Q: The target is a bacterial NADPH-dependent FMN reductase-like domain-containing protein, with this sequence: MKLMIIWGSTRQERKGGPVAYWVKSVAKRDKRFDKVDFVDLRELNLPFYDEPVDAFSIAKPEDYTSPEGQAWAERVIKSDAVILVTPEYNHGPPAVLKNALDYVGNPWIDKPVGLISYGGRVGGARAIEQLRSITIELGLINVANAIHFVRFSRTFESGEEPSEVSNESLQKMFSEIIRLHTAFSKP

The starting design is an 88-residue minibinder: GRDLSNALMEKYYKKLMKKFKKKMKKLGMDDVAKLSSAQKDLLVSLFRKSAQEFLSDEKNVGMSLSEDDIDIIIDYMMMMFYFYLNSN

Structure prediction before any mutation:
């Protein structure tokens, strides 16, 4: 199956890099994923959504007025499932992540979504809970178990890799994504 | 990919970092604690290019790596390099 990983930070000092590339590295080594599409939102550089209609009213990528919107919709269509890797900004997801989600309508429907956050005291858990409401509205199918990297600067201060416990949690998330995809892809 | 262990990828990362730290010193960017966010972004870009060149050269790794294997090792190295930049 084809997995998309969205890294939801565009700030210049990108503290989430260890988490984002950890998820990418583990996913690329998992043979259950035929392809991993890693989307760095800073590189994607989507303008604010400015189509004249709701994204759910756009029937196909060619109907976008912007080349960026068309290209983004085409990438989402090619994915079978999504993982969001995000910091928490002011109790919520970054504006750029919300914008990327808002750009697309029907292509989100019935895709499993895994949620991974990093931050200080609560590891981005408040952003995750807001994203559950957003992704439900978009028709994404939430994996119940999220991964939160609490006190993120302390966890990686020693130069050590993510713990074996974190790897087990990610494998469980991958297994749930695959299970949900199989269940929702049946005719 | 082939059987790419964490130990093998860490070995390649350590070899590359030894060379890349010399490049950082030549650029006056070897004190990570003093780097600006813009300087860190530049180093990330330079490191990615250096990793590609390092892994594509059979002299550095002792074998010819496939493009898929190179991509896997680069992602591991990027994880480690971001961690290195954040550890100060």
């Amino acid at each position: 199956m084809k997995l998309m990983i969205i890294w939801g930070s565009t700030r210049q000092e990108r503290k989430g890099g260890p988490v984002a590339y950890w998820v990418k590295s583990v996913a690329k080594r998992d043979k259950r994923f035929d392809k991993v599409d890693f989307v760095d939102l800073r590189e994607l550089n989507l303008p604010f959504y400015d189509e004249p209609v709701d994204a759910f009213s756009i029937a196909k990528p060619e109907d976008y007025t912007s080349p960026e919107g068309q290209a983004w919709a085409e990438r989402v269509i090619k994915s079978d499932a999504v993982i969001l890797v995000t910091p928490e900004y002011n109790h919520g997801p970054p504006a750029v992540l919300k914008n990327a989600l808002d750009y697309v309508g029907n292509p989100w429907i019935d895709k499993p979504v895994g949620l991974i956050s990093y931050g200080g005291r609560v590891g981005g858990a408040r952003a995750i809970e807001q994203l559950r409401s957003i992704t439900i509205e978009l028709g994404l199918i939430n994996v119940a178990n999220a991964i939160h990297f609490v006190r993120f600067s302390r966890t990686f201060e020693s130069g050590e890799e993510p713990s074996e416990v974190s790897n087990e949690s990610l494998q469980k998330m991958f297994s749930e994504i695959i299970r949900l995809h199989t269940a929702f892809s049946k005719p | 990919g082939r059987d790419l262990s964490n130990a093998l990828m860490e070995k390649y990362y350590k070899k590359l970092m030894k060379k890349f730290k010399k490049k950082m010193k030549k650029l006056g960017m070897d004190d990570v604690a003093k780097l600006s966010s813009a300087q860190k972004d530049l180093l990330v870009s330079l490191f990615r290019k250096s990793a590609q060149e390092f892994l594509s050269d059979e002299k550095n790794v002792g074998m010819s790596l496939s493009e898929d294997d190179i991509d896997i090792i680069i992602d591991y190295m990027m994880m480690m390099f971001y961690f290195y930049l954040n550890s100060n």

Where do they meet?

A: Binder helix 3 lies across target P18, Y21 and W22, beside the basic K24, K28 and R29 and a loop bearing E160 and E161. Helix 2 reaches target Q12, E13 and R42, while helix 1 touches R29. All structures and binding effects here are computed, not measured. Each mutant is compared with the parent sequence, the best design so far.

Q: What does S37R/I72E do to the binder?

A: It ranks worse. In the parent sequence, S37 hydrogen-bonds to target E13 and I72 rests against target R29. The mutant cannot be placed reliably, and neither edit can be singled out.

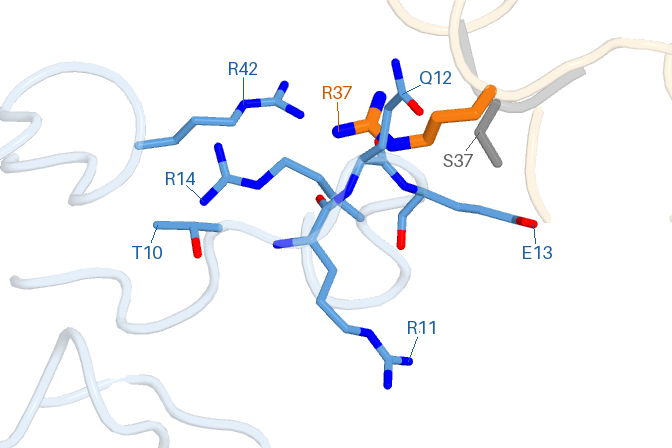
S37R is overlaid on the earlier pose near target Q12, E13 and R42, with the old side chain gray, the new one orange and target residues blue. Throughout, dashed lines are the polar contacts of just the one model drawn; the text follows the consensus of the predictions, so the two can differ.

Q: And Y82Q?

A: It is predicted to be deleterious. Binder Y82, on helix 3, sits against target W7, G17, P18 and Y21. The mutant's pose is uncertain, but glutamine is probably a poor substitute for a ring on this largely nonpolar patch.

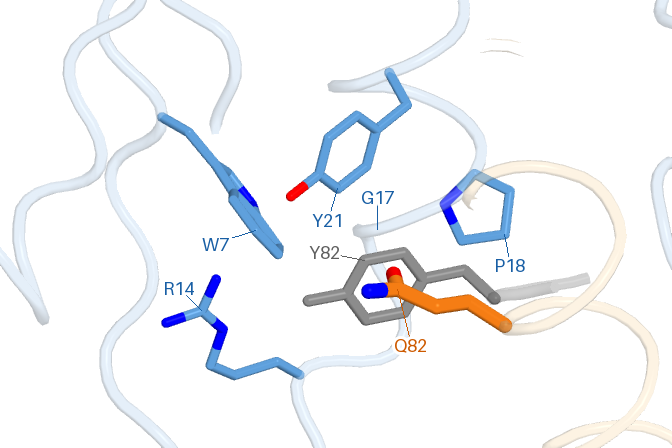
Y82Q is shown with target W7, G17, P18 and Y21.

Q: What about D75S?

A: It ranks far better and becomes the parent sequence. Serine still nestles against target K24 and S25 but gives up aspartate's salt bridges to K24 and K28. Binder D71 and D68 now pair with those lysines, and binder R48 trades an unfavorable approach to target K24 for a bridge to E43. Removing the charge seems to let its neighbors pair more favorably.

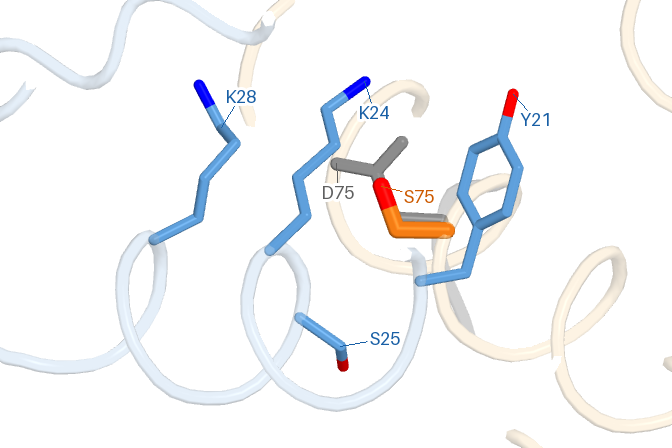
D75S is shown with target K24, S25 and K28.

Q: How does Y82N fare?

A: It ranks far worse, with no dependable pose. Asparagine is short and polar, so it presumably cannot cover target W7, P18 and Y21 as tyrosine does.

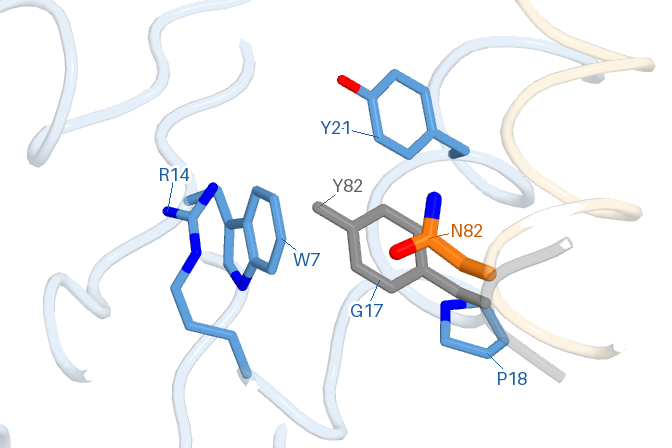
Y82N appears beside target W7, P18 and Y21.

Q: And Y76R/M80I?

A: The pair ranks worse. Binder Y76 only grazes target S25, whereas arginine forms a salt bridge with target E161 but approaches the positive R29. Isoleucine meets target G159, where methionine has no stable contact. Charge repulsion or loss of the ring may outweigh these gains.

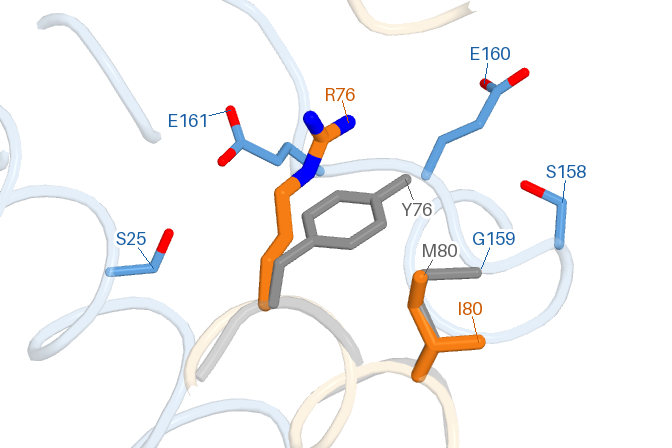
Y76R/M80I is shown with target S25, G159 and E161.

Q: What happens with S75W?

A: It is predicted to be strongly deleterious. Serine fits against target K24 and S25, and the mutant has no reliable placement, suggesting too little room for tryptophan.

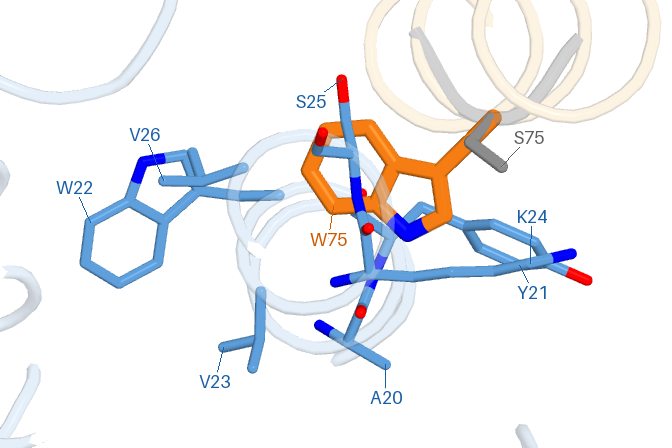
S75W is overlaid on the earlier pose near target Y21, K24 and S25.

Q: And S75Y/M80D?

A: This mutant ranks far worse, and its pose is unresolved. Tyrosine may crowd target K24 and S25. Binder M80 has no lasting target contact to lose, but aspartate, a poor helix former, could also contribute.

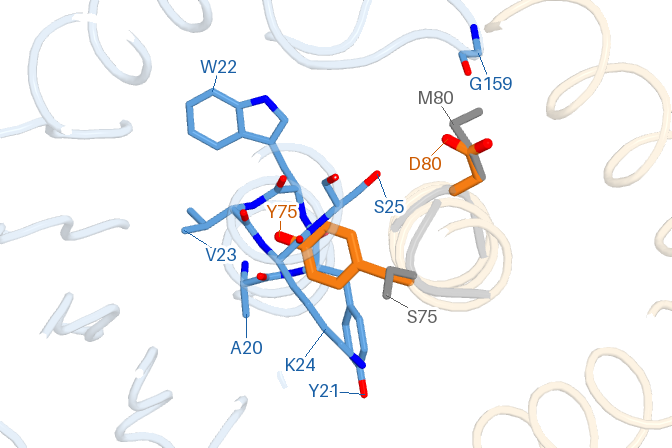
S75Y/M80D is overlaid on the earlier pose near target K24, S25 and G159.

Q: What does Y76Q do alone?

A: It ranks far worse and leaves the pose uncertain. Binder Y76 merely brushes target S25 in the parent sequence, so its contacts do not explain so large a drop.

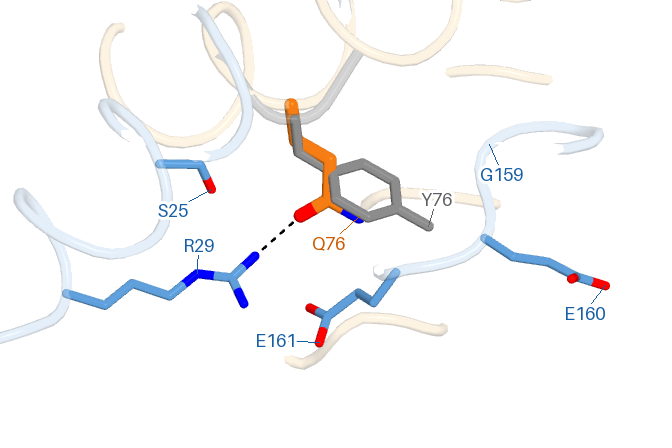
Y76Q appears with target S25, R29 and E161.

Q: How about I72D/S75D?

A: The pair is predicted to be strongly deleterious, with no trustworthy pose. It replaces the isoleucine lying against target K28 and R29 and restores the disfavored aspartate beside target K24. A basic patch apparently does not welcome acids at every position.

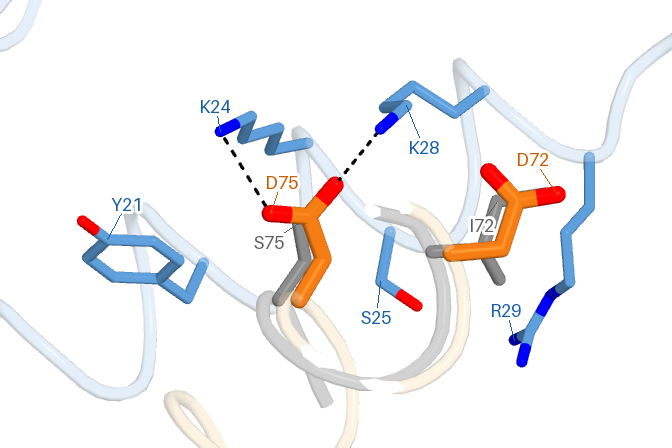
I72D/S75D is shown with target K24, S25, K28 and R29.

Q: And E10K/F83V?

A: It ranks better, and both edits join the parent sequence. On helix 1, E10 has no steady partner, while lysine forms a salt bridge with target E160. Valine keeps phenylalanine's contacts with target P18 and F156 and adds G159. Binder Y76 and M79 also gain packing against target E161 and P162, respectively. A closer fit to this loop may explain the result, though the edits' shares are unknown.

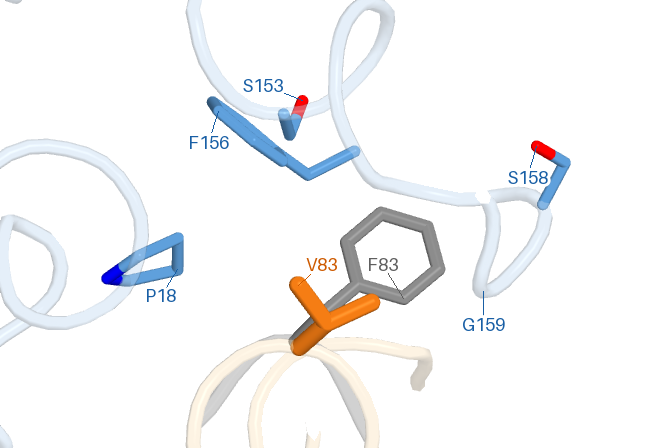
F83V is shown with target P18, F156 and G159.

Q: What about D68N/M79R?

A: It ranks far worse. At binder position 68, a salt bridge to target K28 becomes a hydrogen bond. R79 keeps methionine's contacts with target P18, Y21 and W22, loses P162, and bonds to E161 and the E160 backbone, while binder Y76 loses hold of E161. Placing a charge on a nonpolar patch may cost more than the new bonds return.

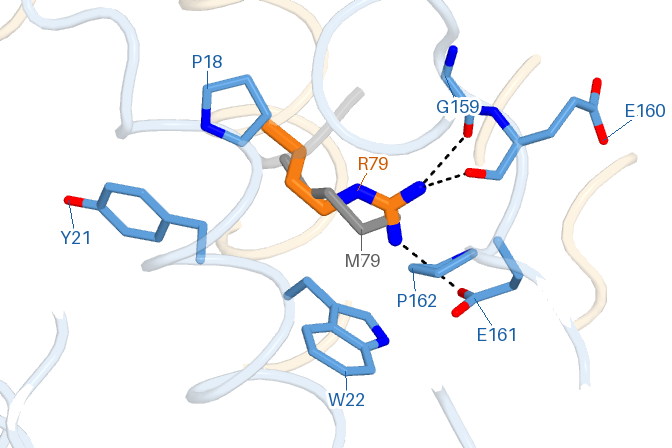
M79R appears among target P18, Y21, W22 and E161.

Q: And Y82R/S87R?

A: The prediction is strongly deleterious, with no settled pose. Binder S87 only skims target E157, whereas Y82 covers the patch around target W7 and Y21. Given the other Y82 mutants, losing the ring is the likelier cause.

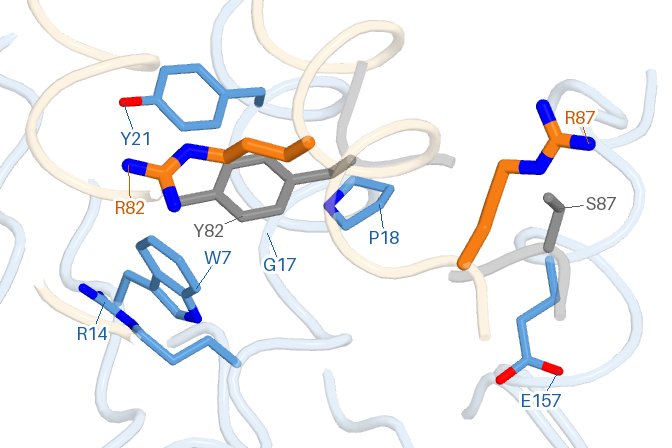
Y82R/S87R is shown with target W7, Y21 and E157.

Q: How does S75L/Y76K do?

A: It ranks far worse. The binder shifts, taking position 75 from target K24 and S25 to P18 and W22. Lysine loses tyrosine's packing and hydrogen bond with target E161, and binder N6 and M9 let go of target R29. Leucine's bulk may drive the shift, but either edit could be responsible.

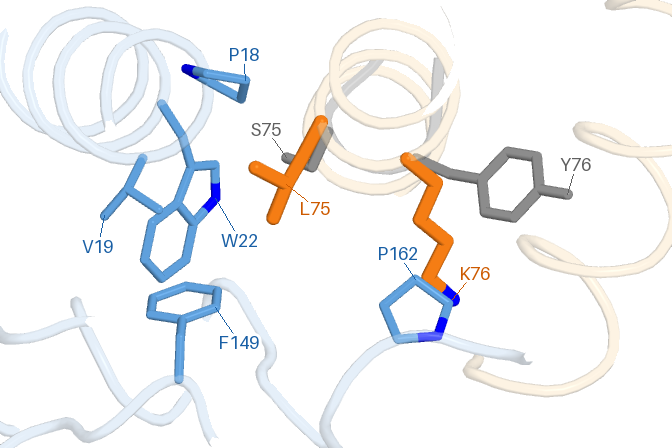
S75L/Y76K is shown near target P18 and W22, with the old binder laid onto the new pose.

Q: And Q52R/S75D?

A: This one ranks worse. Position 52, on helix 2, makes no steady target contact either way. D75 regains its bridges to target K24 and K28, but binder D68 and R48 lose theirs to target K28 and E43, and R48 again nears K24. This largely reverses the D75S rearrangement, suggesting that aspartate competes with its neighbors.

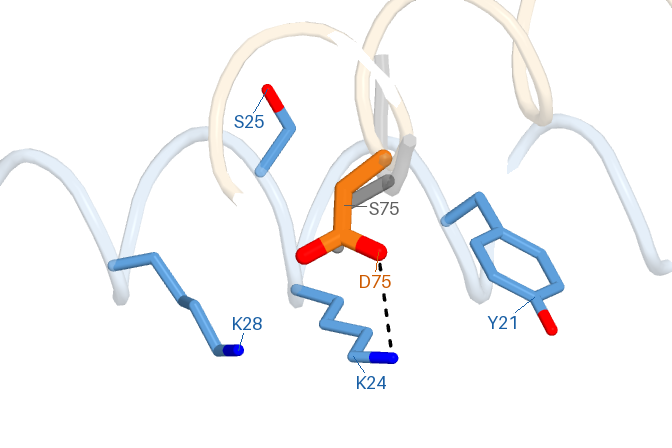
S75D appears with target K24, S25 and K28.

Q: What does I72D do by itself?

A: It is predicted to be deleterious. Aspartate gains a salt bridge to target K28 but loses isoleucine's contact with R29. The long carbon stems of those target side chains seem to prefer a nonpolar partner here.

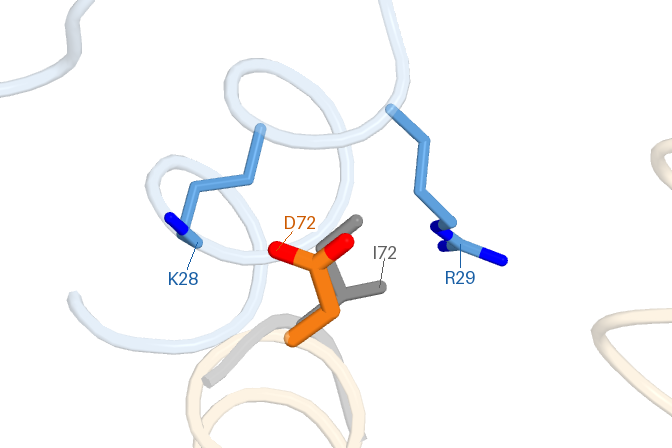
I72D is shown with target K28 and R29.

Q: And D71E/M78L?

A: It ranks far worse. Binder D71 bridges target K24 and K28, but glutamate pairs only with K28, and binder D68 loses its own bridge to that lysine. Leucine touches target Y21 as methionine does. The longer acid may upset the charge network, although a cost from leucine cannot be excluded.

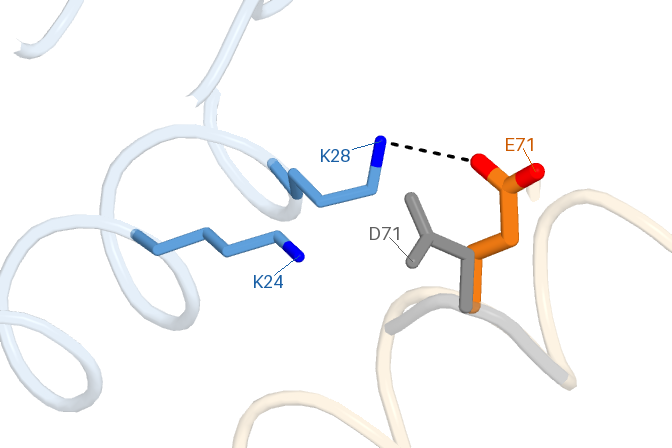
D71E appears beside target K24 and K28.

Q: What about L4F/M80L?

A: It is predicted to be beneficial, and both edits are carried forward. In the binder's opening loop, L4 hardly reaches target R29, while F4 makes a backbone hydrogen bond to it. L80 gives up methionine's glancing contacts with target G159 and E161, and binder M79 loses target P162. These changes do not clearly explain the gain or assign it to one edit.

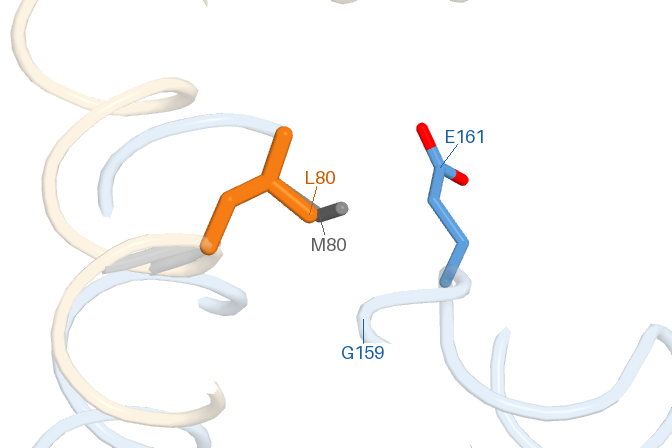
M80L is shown with target G159 and E161.

Q: And S37G?

A: It is predicted to be about neutral, so the parent sequence stays. Glycine loses serine's hydrogen bond to target E13 and most of its packing against Q12 and E13, while binder K40 nears the like-charged target K15. Serine's contacts appear dispensable.

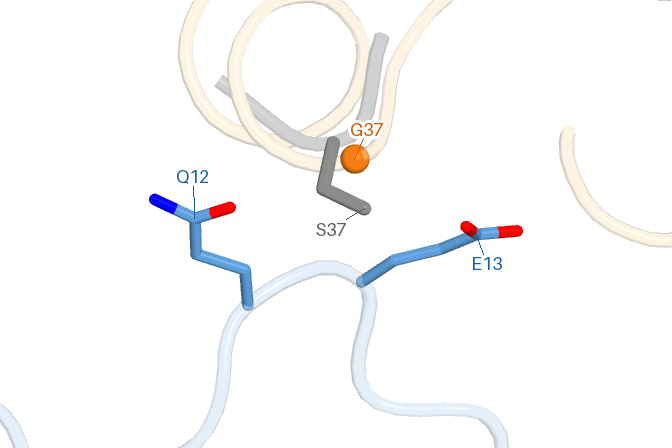
S37G appears with target Q12 and E13.

Q: Which design ranks best overall?

A: The one carrying L4F/E10K/D75S/M80L/F83V, which ranks far better than the start and has a confidently predicted interface. Its sequence is: GRDFSNALMKKYYKKLMKKFKKKMKKLGMDDVAKLSSAQKDLLVSLFRKSAQEFLSDEKNVGMSLSEDDIDIIISYMMMLFYVYLNSN

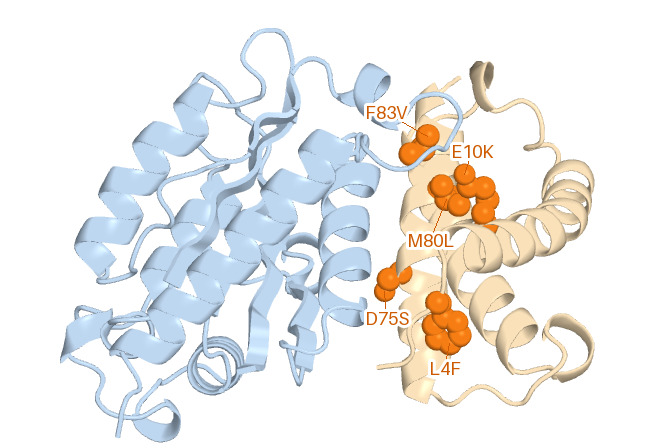
The final complex shows the target in pale blue and the binder in pale orange, with side chains that differ from the start as orange spheres.

Q: What does this target want from a binder?

A: The predictions favor a nonpolar face on helix 3: aromatic Y82 against target W7, P18 and Y21, I72 against target K28 and R29, and tyrosine kept at 76. M78, M79 and V83 complete that face, though their evidence comes from paired edits. Binder position 75 does best small and uncharged, leaving D68 and D71 to pair with the target's lysines. Around this core, binder K10, K40 and R48 meet target E160, E13 and E43.

The predictions disfavor bulk or aspartate at 75, polar replacements for Y82 or Y76, acids at 72 and probably a charge at 79. They also caution against adding a salt bridge that sacrifices packing or displaces neighboring charge pairs.